# Molecular recognition of a type III secretion system chaperone by a minibinder

A tryptophan closes the chain of this bacterial type III secretion system chaperone, sitting in a loop at one edge of the binding site. The rest of the site spans an arginine-bearing helix, further loops, and strands carrying both acidic and basic side chains.

Target sequence: MTVEALERALTAAGFSGVEQVDGVVYARLTAADGEFTARPLGQGCELALCRSVRAADWQMAEWALHHPDAPLDLWQGETRLRLVVMPDGAALARWAALAEAFVLASTRWRKGQRDRGEGW

Starting minibinder: SAAMTEEDISFLLFFAREGRRLLEERRERGHYAFGLKPSFYDELEAALVARFGARDAPNAERYRRELETRDDDFLRATVLRLVRKLKLAQ

The starting design approached the target mainly through its helix 4 and the loop just before it, with further contacts from its N-terminus and the loop around its Y32. All mutations were made in the binder, and each variant was built on and compared with the current lead, the best design up to that point. No binding measurements enter this account; every structure and outcome was computed.

## 1. D71K+F74D

Consider D71K+F74D, which was predicted to weaken binding severely. The variant had no reliable bound pose. Binder D71, in the loop before helix 4, had formed salt bridges with target R51 and R110, while binder F74, on the helix, had packed against target R28, D33 and G34. Lysine would face like charges, and the new aspartate would put an acid beside target D33, so either mutation could have been responsible.

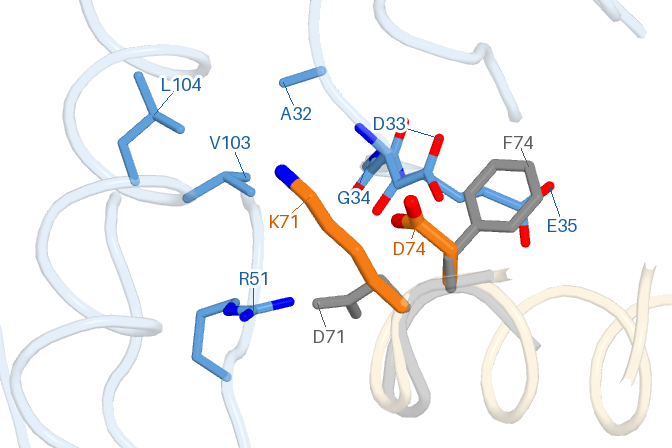
D71K+F74D laid onto the earlier design's pose near target D33, G34 and R51, with old side chains gray, new ones orange and target residues blue. The close-ups each come from a single predicted structure, whose polar contacts are dashed; the description keeps to bonds found in a majority of the models.

## 2. D71N+D73H

Variant D71N+D73H was classed as strongly affinity-lowering in the predictions. No dependable complex emerged. Binder D73, early in helix 4, had shared target R51 and R110 with D71 and had hydrogen-bonded to target S52. Asparagine and histidine can form hydrogen bonds but carry no negative charge, which suggested that these arginines needed an acidic partner at one or both positions.

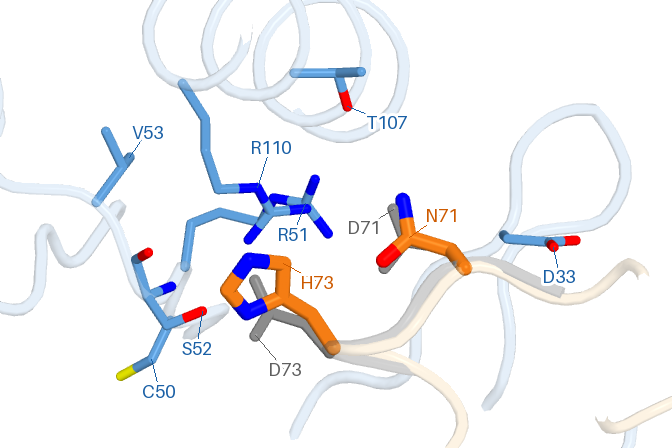
D71N+D73H laid onto the earlier design's pose near target R51, S52 and R110.

## 3. R81S

The single mutation R81S fell far below the current lead in predicted binding. Its position on the target could not be settled. From helix 4, binder R81 had formed salt bridges with target E19 and E35 and packed against target V21 and Y26. Serine has neither the charge nor the reach for this, and arginine's contribution apparently outweighed any repulsion from nearby target R28.

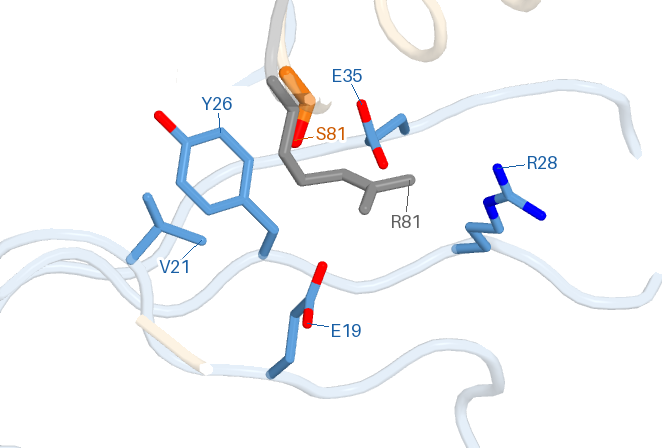
R81S laid onto the earlier design's pose near target E19, V21, Y26, R28 and E35.

## 4. R29A+R76K

Against the current lead, R29A+R76K was predicted to bind more strongly. Binder position 29, in helix 1, had no lasting target contact as either residue, and lysine at 76, in helix 4, kept arginine's salt bridge with target E78. Binder Y32 gained packing against target S52, but the mutated residues' own contacts did not explain the improvement. This variant became the lead.

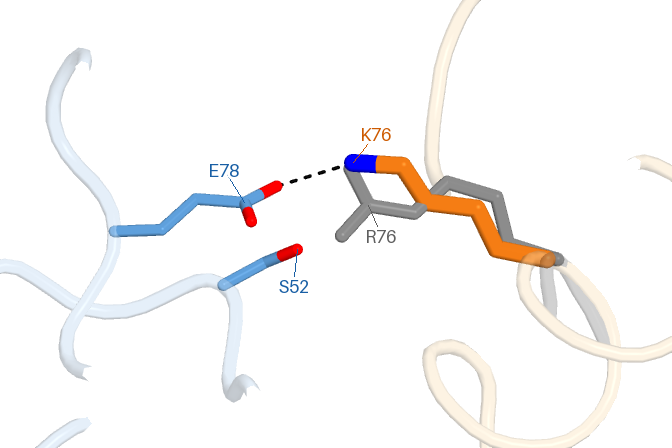
R76K beside target S52 and E78.

## 5. Y32W+K85M

Consider next Y32W+K85M, for which predicted binding dropped sharply. The model found no convincing pose. Binder Y32 had packed against target S52 and R110 and hydrogen-bonded to S52; tryptophan is larger and lacks its hydroxyl. Binder K85, on helix 4, had lain against target V21 and paired with target E19. Methionine could imitate the packing but not the salt bridge, leaving both mutations as plausible causes.

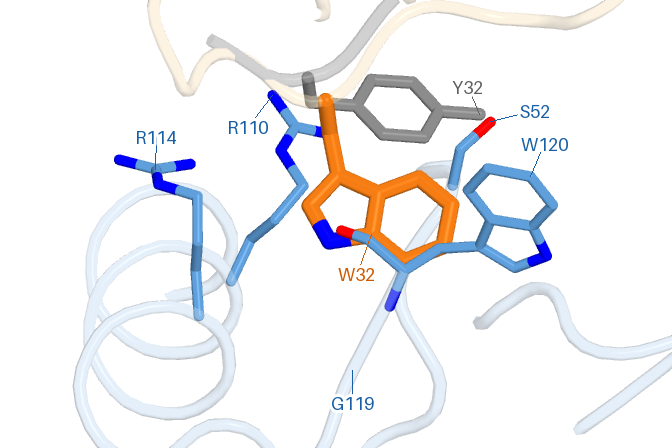
Y32W laid onto the earlier design's pose near target S52, R110, R114 and W120.

## 6. K37P+A77H+L88R

Variant K37P+A77H+L88R was computed to be affinity-enhancing. Late in helix 4, binder L88 had only packed against target D22, whereas arginine added a salt bridge. Histidine at 77 packed against target E35, as alanine had, and loop position 37 stayed out of contact. Binder Y32, D73 and F74 lost some packing. The new charge pair was an attractive explanation, though it was not tested alone. All three mutations were carried forward.

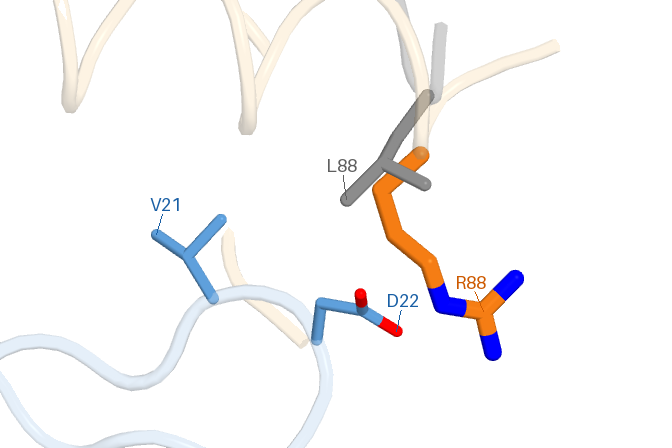
L88R beside target V21 and D22.

## 7. Y63A+D72P+H77A

The set Y63A+D72P+H77A underperformed the current lead in predicted binding. Binder D72, at the start of helix 4, had formed a salt bridge with target R110, which proline merely grazed. Alanine at 77 still packed against target E35, and position 63, in helix 3, had no regular contact before or after. The packing lost in the previous variant returned, but perhaps could not offset the missing acid or histidine.

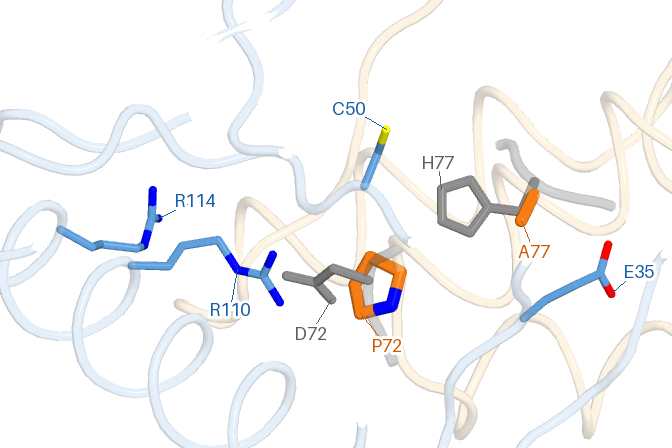
D72P+H77A near target E35, C50, R110 and R114.

## 8. A2K+D73P+R81K

Relative to the current lead, A2K+D73P+R81K was predicted to be much weaker. No trustworthy pose remained. Binder A2 had packed against target E19 and made a backbone hydrogen bond with target Q20. Proline at 73 removed the acid facing target R51 and R110, while lysine at 81 kept its charge but lacked the broad guanidinium that had engaged target E19 and E35. Their separate effects could not be resolved.

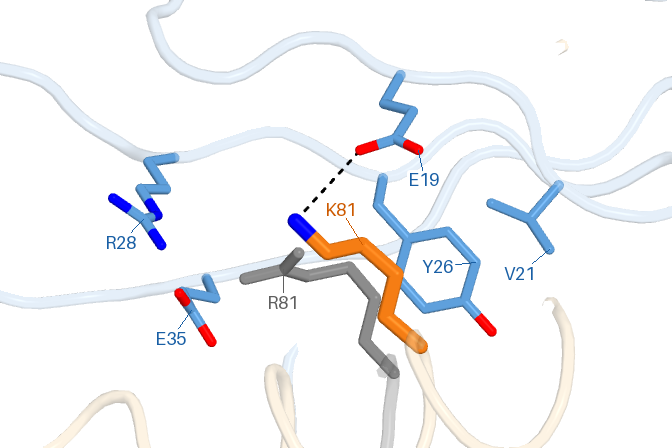
R81K near target E19, Y26, R28 and E35.

## 9. R70H+F74Y

Consider R70H+F74Y, which left predicted binding about the same. In the loop before helix 4, histidine replaced binder R70's salt bridge to target D33 with a hydrogen bond and packing, and removed a positive charge from beside target R28. Tyrosine at 74 packed against R28, whereas phenylalanine in the lead only brushed target D33. Gains and losses may have cancelled, and the lead was retained.

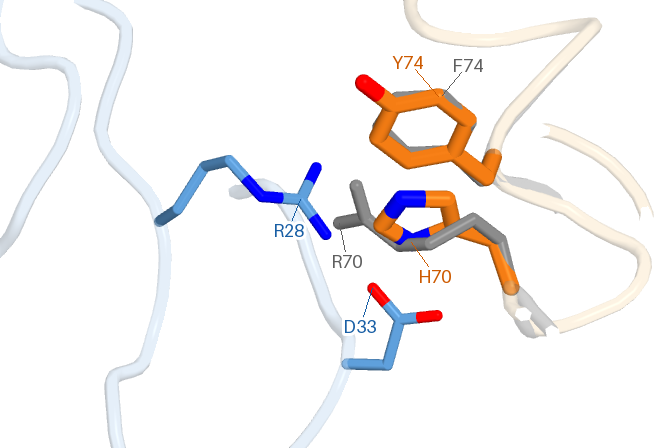
R70H+F74Y beside target R28 and D33.

## 10. Y32Q+F74Q

Variant Y32Q+F74Q was predicted to lower affinity greatly. It could not be placed reliably on the target. In the lead, binder Y32 rested against target S52 and W120, the terminal tryptophan, while binder F74 made only marginal contact with target D33. Flexible, polar glutamine offers less packing surface than an aromatic ring, so at least one of the rings was probably important.

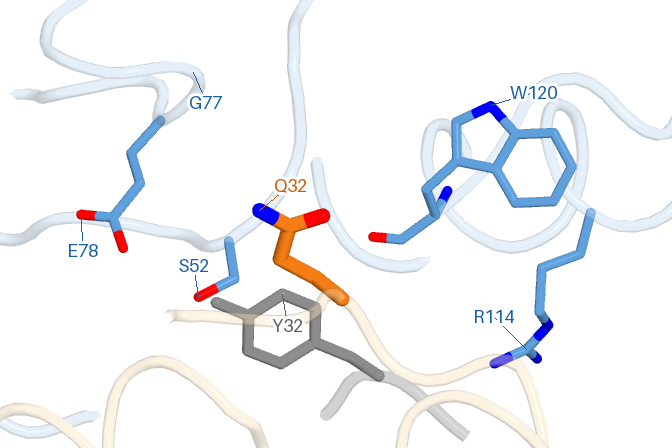
Y32Q near target S52, R114 and W120.

## 11. H77F+K85R

The pair H77F+K85R stood far behind the current lead in predicted binding. Its bound arrangement was uncertain. Binder H77 had packed against target E35, and phenylalanine would present a larger, nonpolar ring to that acid. Arginine at 85 preserved the charge facing target E19 but changed the shape lying against target V21. Either change might have disturbed the fit of helix 4.

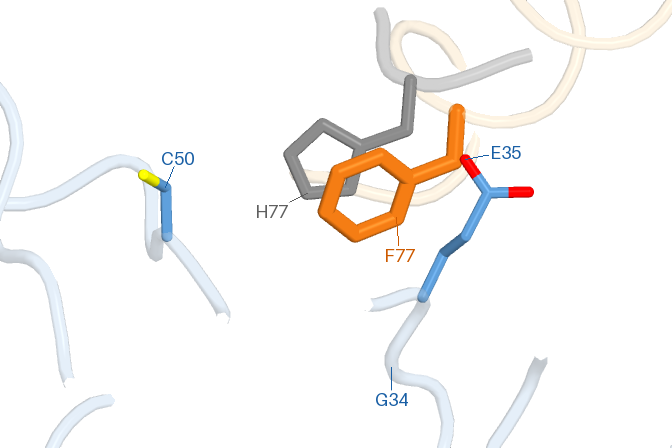
H77F near target G34, E35 and C50.

## 12. H31Y+H77W

Compared with the current lead, H31Y+H77W was much weaker in the predictions. Binder loop position 31 only skimmed target R114 as either residue. Tryptophan at 77 packed against target R28 as well as E35, but binder R81 lost its packing on target Y26, R84 its salt bridge with target D22, and A2 its backbone bond with target Q20. The bulky ring may have shifted the binder on the target's strands.

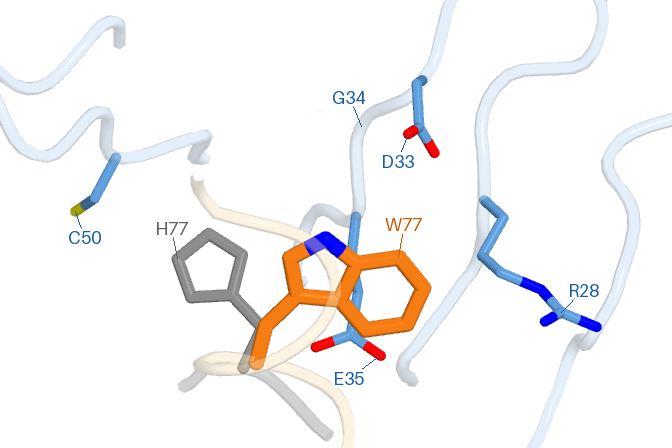
H77W near target R28, D33, G34, E35 and C50.

## 13. L80E

Consider L80E, which was predicted to improve binding. Neither leucine nor glutamate at this helix 4 position made sustained contact with the target. Elsewhere, binder F74 regained packing against target R28, and binder R81 no longer sat close to that like charge. The effect was presumably indirect, perhaps through glutamate balancing the helix's many positive side chains. L80E joined the lead.

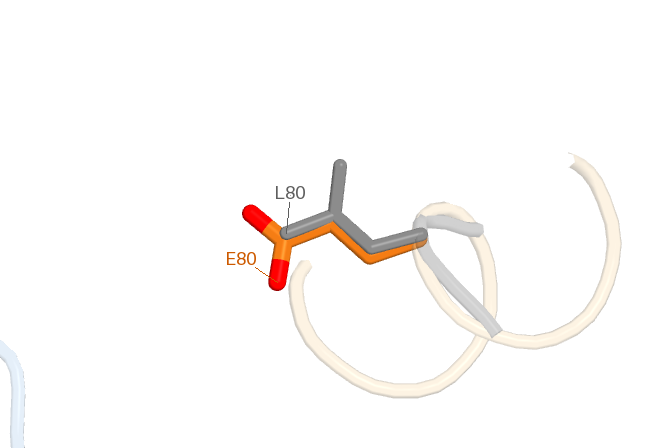
L80E, with no target residue close enough to be drawn.

## 14. H77Y

Variant H77Y was computed to be strongly affinity-lowering. Binder H77 had packed against target E35 and, in this lead, hydrogen-bonded to the backbone of target C50. Tyrosine kept that bond, packed against C50 and hydrogen-bonded to target E78, but left E35, while binder F74 lost its packing on target R28. Together with the phenylalanine and tryptophan variants, this single mutation suggested that rings larger than histidine fitted poorly here.

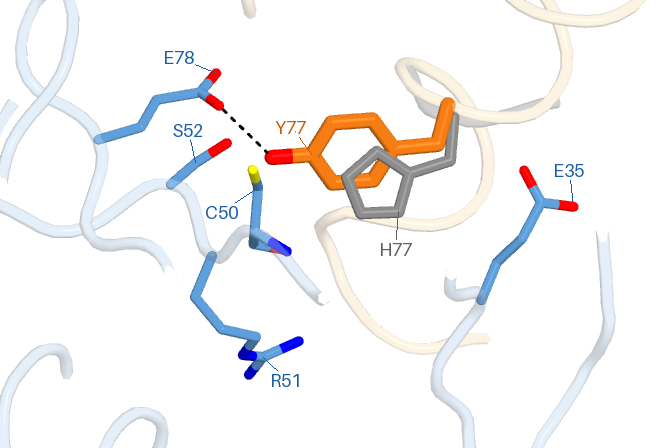
H77Y near target E35, C50 and E78.

## 15. A33S+K85L

The set A33S+K85L trailed the current lead by a wide margin in predicted binding. No well-defined complex was obtained. Binder A33, in a loop, had only lightly touched target W120, whereas leucine at 85 removed the charge paired with target E19. K85L seemed the likelier cause. Since the variant containing K85R had also fared badly, lysine's shape may have mattered alongside its charge, although position 85 was never changed alone.

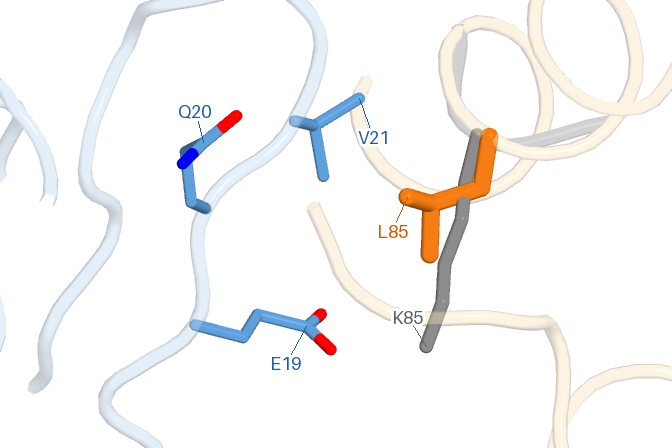
K85L laid onto the earlier design's pose near target E19, Q20 and V21.

## 16. A2N+A33P

Against the current lead, A2N+A33P was predicted to be weaker. Asparagine at 2 lost alanine's packing on target E19 and its backbone bond with target Q20, and binder S1 lost hydrogen bonds to target Q20 and D22. Proline at 33 gave up a faint contact with target W120, and neighbouring binder Y32 moved from target S52 to R114. Both the N-terminus and the loop appeared to have been unsettled.

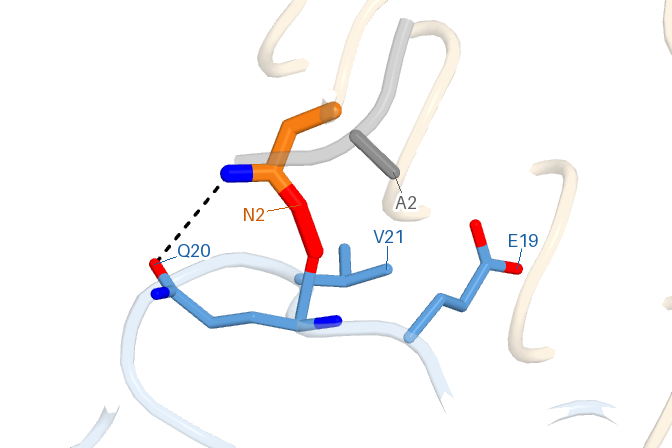
A2N near target E19, Q20 and V21.

## 17. H31E+K76R

Consider H31E+K76R, which strengthened predicted binding. Binder H31 had made no persistent contact, while glutamate came lightly against target R114 and W120. Restoring arginine at 76 kept the salt bridge with target E78. Binder F74 gained packing on target D33 and G34, and binder T78 gained a hydrogen bond to target R28. An acid near R114 may have helped, but neither mutation was isolated. Both were carried forward.

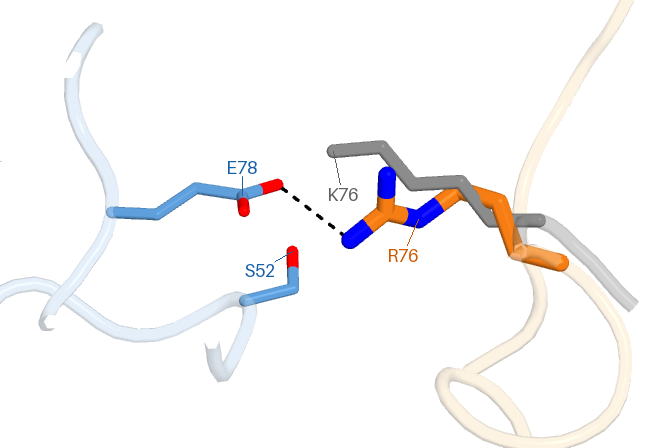
K76R beside target S52 and E78.

## 18. A2L+E31Q+Y32R

Variant A2L+E31Q+Y32R was classed as affinity-lowering in the predictions. Leucine at 2 packed against target V21, but the backbone bond to target Q20 disappeared, as did binder S1's hydrogen bonds. Glutamine at 31 lost the glancing contacts of glutamate. Arginine at 32 kept a hydrogen bond to target S52, yet lost packing on target W120 and brought a like charge beside target R110. Any of these could have contributed, and the lead was unchanged.

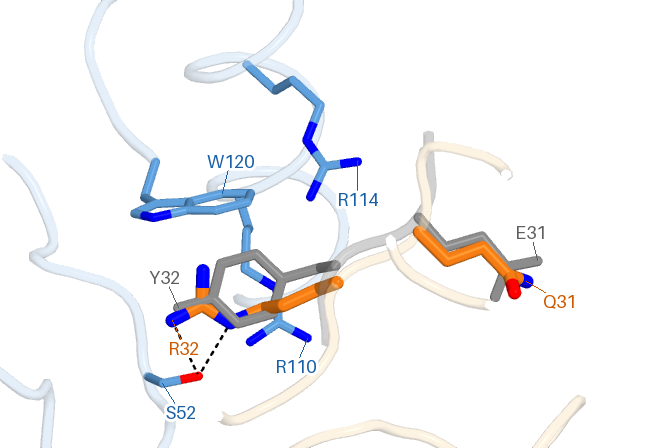
E31Q+Y32R near target S52, R110, R114 and W120.

## The final design

The best design was variant 17, which differed from the start by R29A+H31E+K37P+A77H+L80E+L88R. It was predicted to bind far better than the starting design, with a confidently modelled interface.

Final sequence: SAAMTEEDISFLLFFAREGRRLLEERREAGEYAFGLPPSFYDELEAALVARFGARDAPNAERYRRELETRDDDFLRHTVERLVRKLKRAQ

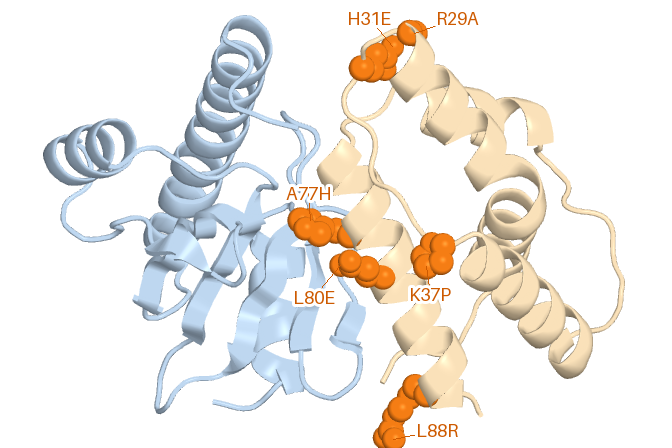
The whole final complex, with the target pale blue, the binder pale orange and side chains that differ from the start shown as orange spheres.

## What the target wants from a binder

The predictions favored matching each charged patch with its opposite. Binder D71 and D73 supplied acids for target R51 and R110. Along helix 4, binder R81 engaged target E19 and E35, K85 engaged E19, R88 engaged D22, and either arginine or lysine at 76 engaged E78. Of these, only R81 was tested alone.

Shape also appeared to count. The favored designs had tyrosine at binder position 32 against target S52 and W120, phenylalanine or tyrosine at 74 beside target R28, and histidine at 77 against target E35. Small alanine at position 2 accompanied the backbone pairing with target Q20. Glutamate at 80 improved predicted binding without any steady contact of its own.

The predictions argued most directly against serine at 81 and tyrosine at 77. With less certainty, because the mutations came in combination, they also disfavored other large rings at 77, removing the acids at 71 to 73, enlarging residue 2, placing small or flexible polar residues at 74, and replacing Y32 or K85.